# Reviewing minibinder swaps against an actinomycete nitroreductase

The target is a nitroreductase family protein from Actinomycetes, possibly a single domain of it.

Target sequence: MVVLRGDERRLLGGAMAEAAGGDPADRERTAAKALRAPLLISVVLCPQDHPKVPRWEQLAATVCAVQTLILLLHERGWGSIWRTGALADAPPVRRVLGLAGTEQSLGWLYIGTSDARRPPAPRPPGDGRAKLSSLLAPVGPGA

Its site combines exposed strand edges with a largely nonpolar helix face. The starting binder, 78 residues long, laid a strand along those edges, flanked by two helices.

Starting binder: GNDDDVEVLLNSIKLILVVDEDDDDDMSKEELSDIIEVVESMFDLHKLAQKLIKKLADDDDDDDDNIFIFFPFPNNFN

The predicted pose of the binder on its target:
């Protein structure tokens, strides 16, 4: 589902500032973050109750869809950065976004063109096999 | 069945495009339209990927298997 909201970057910035707290300078810096890009796309997980599709698979599919969006934006010359964190689903932010109780904000994409026109520097190819591991290797943290 | 699985994965995603009412100074109507087209293309590709997963799952008799097809991440190009 795609929703278009007008006059909302300033409201979102205010909600972020309310959630973060701190002194007035801290809140002003937080609110300004919402205005650093001309467009924000808030990413929302809307959990569906289904006997065979658990929430973690719905989250994983959502993340894959967002990554696809980032790649398609890049191909069209748009820059994007996905920001997450503790403020993303805070009560003031949920209110501004109009989230239902079961919905979870996963943060937002900042969309802009600031560095999209600069050609990337060439990079040598990496050896992908050097980054592989085997299921037969000893178990480590975060395998 | 598997059609329900695809609908679940499509309906679990909401994107809210947050703009200003006087956004003509920061982003043109043509630029916003371009981004909306990219979002629509993403949903088309996501639906196609989930339908392909359904087709692969139909070739497998094990009801407990969930199969995801993930688009590969490109290497960073600088």
């Amino acid at each position: 589902m795609v929703v278009l909201r007008g006059d909302e970057r300033r409201l979102l910035g205010g909600a972020m500032a309310e959630a973060a707290g701190g002194d007035p300078a801290d809140r002003e810096r937080t609110a300004a973050k919402a205005l650093r890009a001309p467009l924000l796309i808030s990413v929302v997980l809307c959990p569906q109750d289904h006997p065979k599709v658990p929430r973690w698979e719905q989250l994983a599919a959502t993340v894959c869809a967002v990554q696809t969006l980032i790649l398609l934006l890049h191909e069209r010359g748009w820059g994007s950065i996905w920001r997450t964190g503790a403020l993303a689903d805070a009560p003031p932010v949920r209110r501004v976004l109009g989230l239902a109780g079961t919905e979870q904000s996963l943060g937002w994409l900042y969309i802009g063109t600031s560095d999209a026109r600069r050609p990337p520097a060439p990079r040598p190819p990496g050896d992908g096999r050097a980054k592989l591991s085997s299921l037969l290797a000893p178990v480590g943290p975060g395998a | 069945g598997n059609d329900d699985d695809v609908e679940v994965l499509l309906n679990s995603i909401k994107l809210i495009l947050v703009v200003d009412e006087d956004d003509d100074d920061d982003m043109s109507k043509e630029e916003l339209s371009d981004i909306i087209e990219v979002v629509e293309s993403m949903f088309d590709l996501h639906k196609l990927a989930q339908k392909l997963i359904k087709k692969l799952a139909d070739d497998d008799d094990d009801d407990d298997d969930n199969i995801f097809i993930f688009f590969p991440f490109p290497n960073n190009f600088n």

Every structure and binding outcome here was computed, and none was measured. Each design applied the binder swaps in its heading to the working design, the best so far, and was compared with it.

## Valine 8 to tyrosine, lysine 14 to isoleucine, phenylalanine 71 to leucine

Due to these swaps, the predicted interaction was undermined. Tyr8 lost valine's contacts with target Val53 and Gln58, while uncharged Ile14 gave up a salt bridge to target Glu103. Either could have mattered. Position 71 had no steady contact before or after.

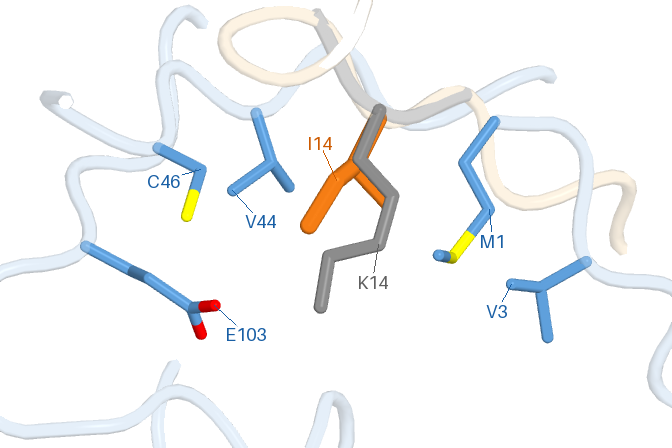
Lysine 14 to isoleucine near target Val44, Cys46 and Glu103, with the old side chain gray, the new orange and target residues blue. Here and below, any dashes link polar atoms that lie close in one sampled model; some don't hold up in repeat predictions, and the text doesn't count them.

## Aspartate 20 to serine, isoleucine 35 to tryptophan

Predicted binding after this pair was sharply reduced, and the complex could not be modelled reliably. Asp20 had formed salt bridges with target Arg9 and Arg10, which serine cannot make. Ile35 had nestled against target Leu39, Leu73 and Trp78, where tryptophan may have been too bulky.

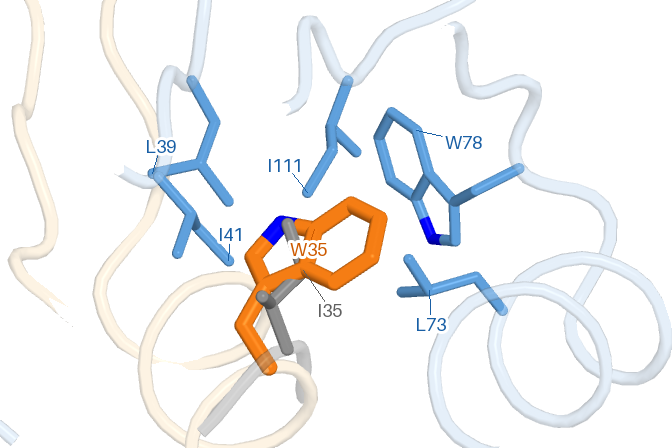
Isoleucine 35 to tryptophan, with target Leu39, Leu73 and Trp78.

## Isoleucine 16 to tryptophan, leucine 45 to tryptophan, asparagine 78 to phenylalanine

The predicted outcome for target engagement was a loss. Trp16 kept its backbone bond to target Ser42 and added contact with Val3, but Trp45 only grazed target Leu72, where leucine had rested. Phe78 made no lasting contact. The looser fit at 45 was one possible cause.

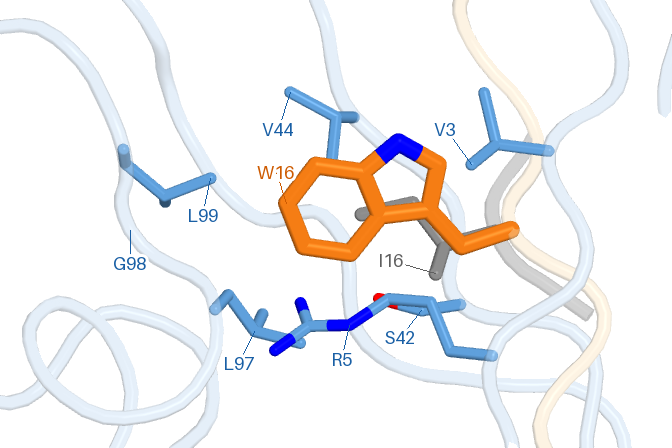
Isoleucine 16 to tryptophan, with target Val3, Ser42 and Leu97.

## Lysine 14 to proline, glutamate 37 to asparagine, leucine 45 to tyrosine

These swaps severely undermined the modelled interaction. Pro14 retained a backbone bond to target Val44 but lost the Glu103 salt bridge, and binder Leu15 lost its bond to target Met1. Proline, rigid and lacking an amide hydrogen, plausibly distorted the strand. Tyr45 still met target Leu72, while position 37 lost only a faint contact.

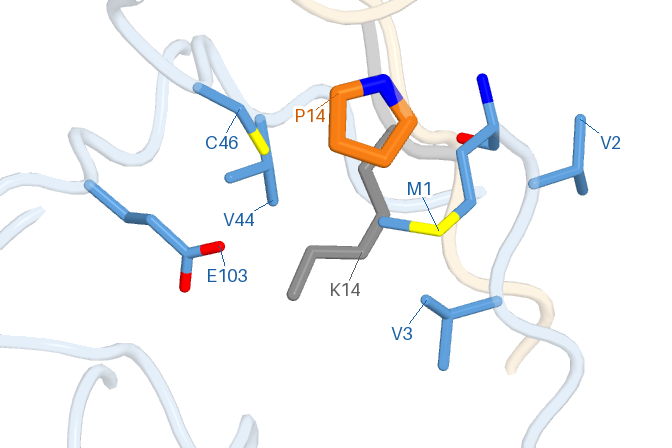
Lysine 14 to proline, with target Met1, Val44 and Glu103.

## Glutamate 21 to arginine, aspartate 63 to serine

Predicted binding was essentially unchanged. Glu21 had touched target Gly6, which arginine merely brushed, and position 63 had no steady contact either way. Both loop positions seemed peripheral.

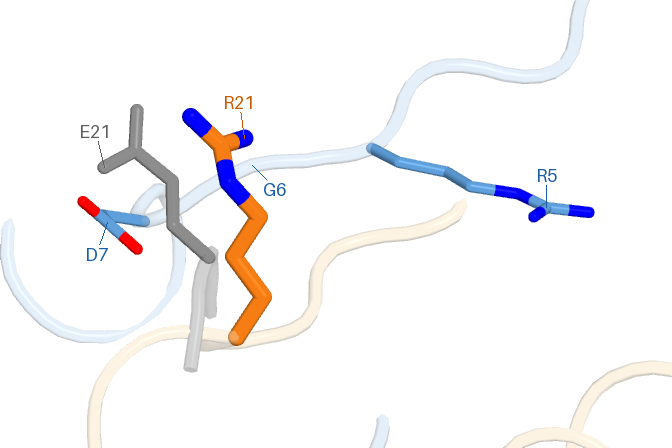
Glutamate 21 to arginine, with target Arg5, Gly6 and Asp7.

## Isoleucine 13 to arginine, phenylalanine 68 to tyrosine

The predicted outcome was a large loss. Arg13 put a charge against target Thr62 and Ala65 and lost isoleucine's backbone bond to Met1. Binder Leu15 switched its pairing from target Met1 and Val3 to Val2, suggesting disturbed strand alignment. Tyr68 gained contact with target Glu57.

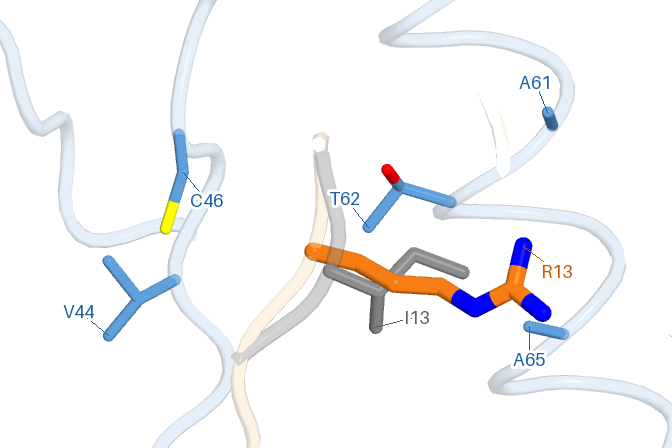
Isoleucine 13 to arginine, with target Ala61, Thr62 and Ala65.

## Leucine 32 to tyrosine, methionine 42 to isoleucine, histidine 46 to phenylalanine

With these second-helix swaps, the modelled interaction weakened. Ile42 kept methionine's partners, but Tyr32 loosened against target Leu39 and Phe46 lost target Ala65. The larger rings may have fitted poorly.

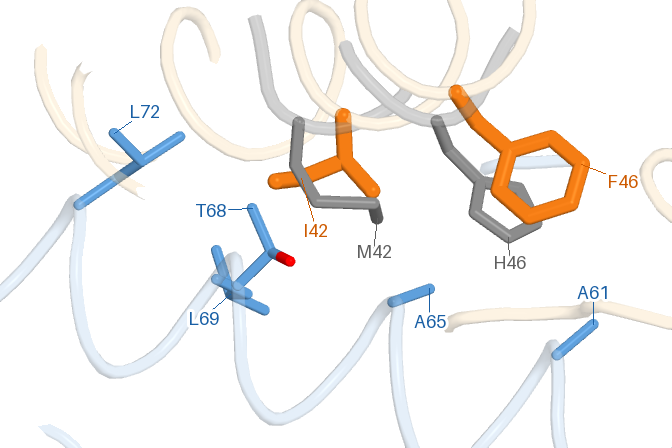
Methionine 42 to isoleucine and histidine 46 to phenylalanine, with target Ala61, Ala65, Thr68 and Leu69.

## Leucine 17 to serine, valine 39 to threonine

Predicted binding was reduced. Ser17 gave up nonpolar contacts with target Leu39 and Ile41, and its backbone pairing slipped from Val3 and Arg5 to Val2 and Leu4. Thr39 traded target Val2 and Leu69 for Met1. Hydroxyl groups probably suited this oily surface poorly.

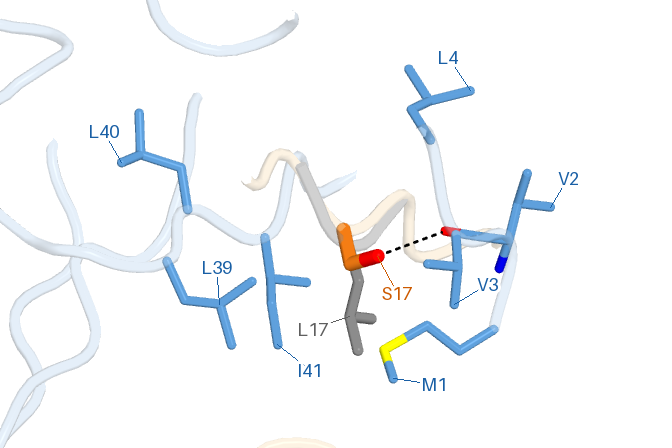
Leucine 17 to serine, with target Val3, Leu4, Leu39 and Ile41.

## Glutamate 31 to aspartate, asparagine 78 to proline

The predicted outcome was no real change. The shorter Asp31 still reached target Trp78, and the binder's last residue lost only glancing contacts.

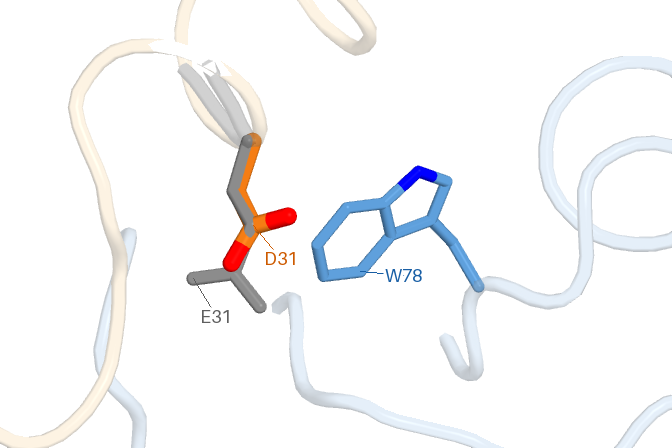
Glutamate 31 to aspartate, with target Trp78.

## Asparagine 11 to lysine, valine 18 to leucine

These swaps reinforced the predicted interaction, and both entered the working design. Leu18 kept its backbone bond to target Leu40 and exchanged contact with Arg9 for Arg5 and Leu12. Lys11 still touched target Gln48 but lost a hydrogen bond there. Leucine's longer nonpolar reach was a plausible cause, though it was never tested alone.

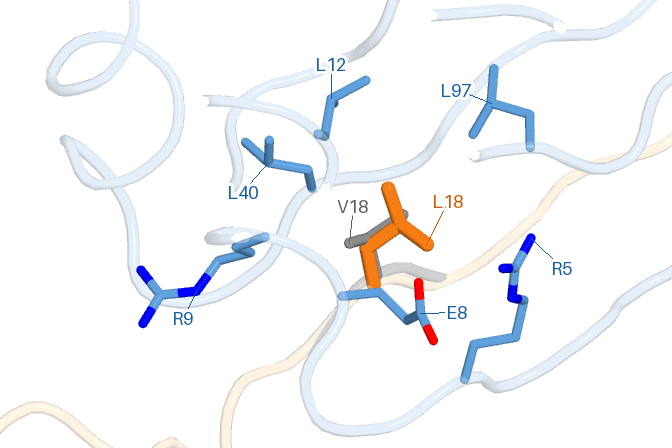
Valine 18 to leucine, with target Arg5, Leu12 and Leu40.

## Valine 39 to glutamine, phenylalanine 71 to isoleucine

Predicted binding fell. Gln39 kept target Leu69 and added Val2, but placed a polar amide between hydrocarbon side chains. Ile71 lost the contact with target Cys64 that phenylalanine made in the working design. Either could have contributed.

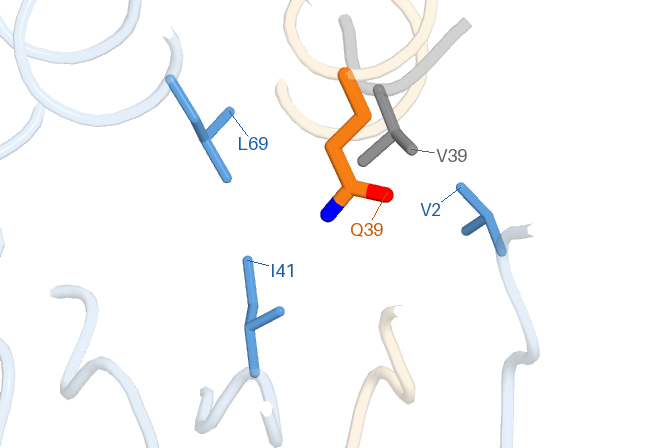
Valine 39 to glutamine, with target Val2, Ile41 and Leu69.

## Aspartate 5 to glutamate, aspartate 26 to glycine, valine 38 to isoleucine

The predicted outcome was an improvement, and all three were carried forward. The longer Glu5 reached target Lys52, a favorable opposite charge. Ile38 kept target Leu72, Leu73 and Arg76, perhaps filling the space better. Gly26 grazed the target where aspartate no longer held a steady contact, and binder Leu18 gained target Leu97. No swap could be credited individually.

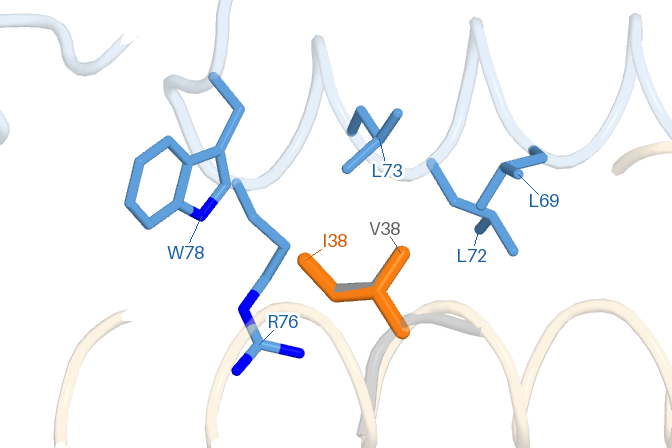
Valine 38 to isoleucine, with target Leu72, Leu73 and Arg76.

## Leucine 9 to phenylalanine, aspartate 20 to leucine, phenylalanine 71 to tyrosine

The modelled interaction was largely undisturbed, and the working design stood. Leu20 lost the salt bridge to target Arg9, but escaped the like charge of Asp7 and gained a backbone bond to Pro38. Phe9 added target Glu57 and Tyr71 met Cys64, while binder Leu18 lost target Glu8, Leu12 and Leu97. Gains and losses may have cancelled.

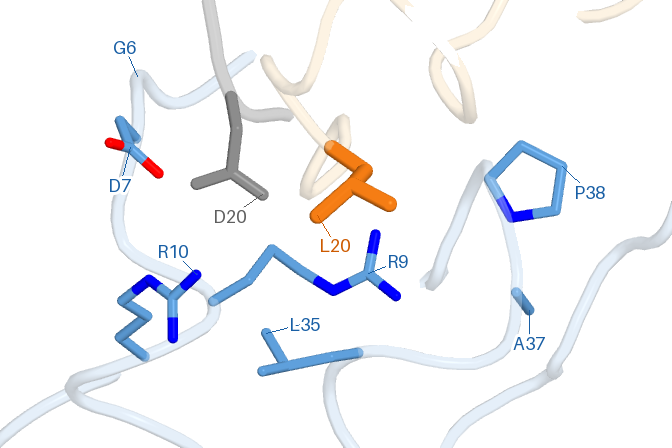
Aspartate 20 to leucine, with target Asp7, Arg9 and Pro38.

## Valine 8 to aspartate, lysine 11 to aspartate, glutamate 31 to asparagine

Predicted binding declined. Asp8, like tyrosine earlier, lost target Val53 and Gln58, suggesting that valine's compact nonpolar shape mattered. Asp11 restored a hydrogen bond to target Gln48, and Asn31 kept target Trp78.

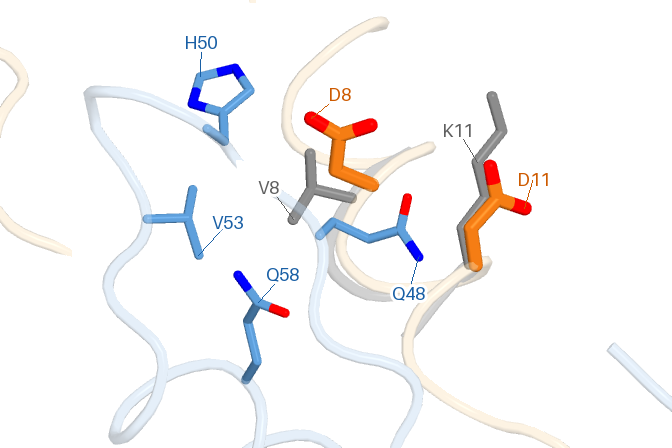
Valine 8 and lysine 11 to aspartate, with target Gln48, His50, Val53 and Gln58.

## Glutamate 5 to aspartate, isoleucine 13 to aspartate, aspartate 20 to glutamate

The predicted outcome was a large loss. Asp13 gained hydrogen bonds to target Met1 but, like arginine, put a charge beside Thr62, possibly at a heavy cost in shedding water. Glu20 kept the salt bridge to target Arg9 while approaching negatively charged Glu8. Asp5 lost target Lys52 and bonded to His50.

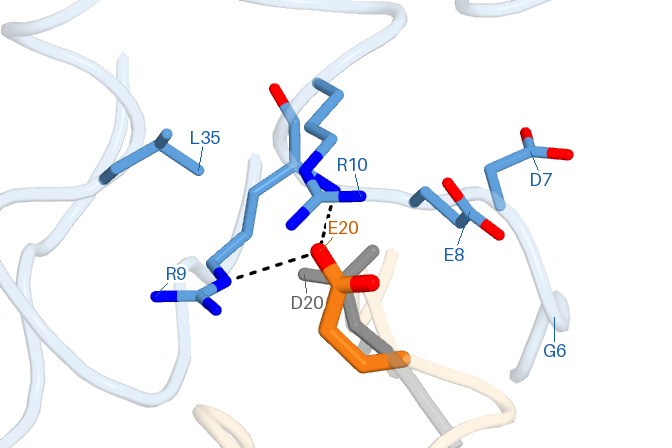
Aspartate 20 to glutamate, with target Asp7, Glu8 and Arg9.

## Lysine 14 to serine, leucine 32 to tyrosine, leucine 45 to glutamate

Due to these swaps, the predicted interaction was weakened. Ser14 bonded to target Met1 but lost Cys46 and the Glu103 salt bridge. Tyr32 again only skimmed target Leu39, and Glu45 lost target Leu72. Each gave up side-chain packing, so the cost may have been shared.

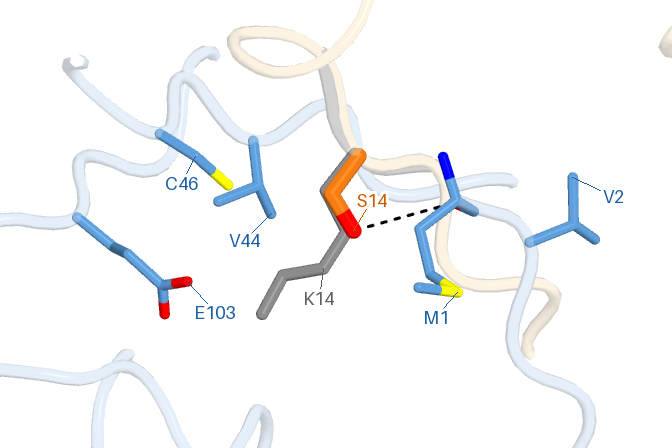
Lysine 14 to serine, with target Met1, Cys46 and Glu103.

## The final design and the target's preferences

The best design carried aspartate 5 to glutamate, asparagine 11 to lysine, valine 18 to leucine, aspartate 26 to glycine and valine 38 to isoleucine. It was predicted to bind better than the start, with a confidently modelled interface.

Final binder: GNDDEVEVLLKSIKLILLVDEDDDDGMSKEELSDIIEIVESMFDLHKLAQKLIKKLADDDDDDDDNIFIFFPFPNNFN

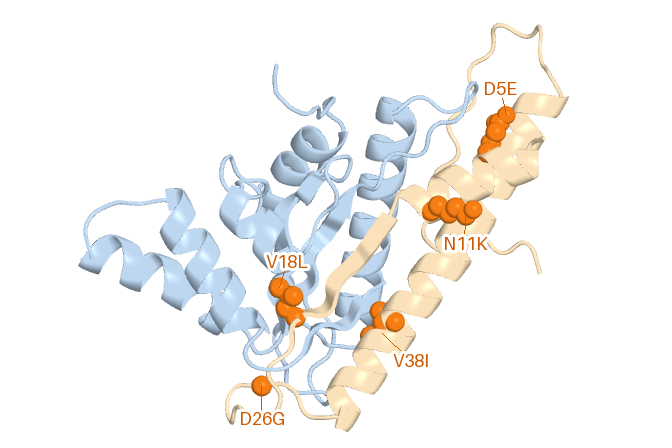
The whole final complex, with the target pale blue, the binder pale orange and side chains differing from the start as orange spheres.

Because swaps came in groups, these preferences are inferences. The predictions favored a binder strand pairing through positions 14, 16 and 18 with target Val44, Ser42 and Leu40. It carried aliphatic side chains at 13 and 15 to 18, and lysine at 14 facing target Glu103.

In the binder's helices, they favored valine at 8 against target Val53, and nonpolar, nonaromatic side chains at 32, 35, 38, 39, 42 and 45 over target Leu39, Leu69, Leu72 and Leu73. Acids at 5 and 34 complemented target Lys52 and Arg76, while position 20 accepted aspartate or, alongside other swaps, leucine.

The predictions argued against charge at binder position 13, proline at 14, polar residues at 8, 17 or 39, and bulky rings at 8, 32, 35 or 45.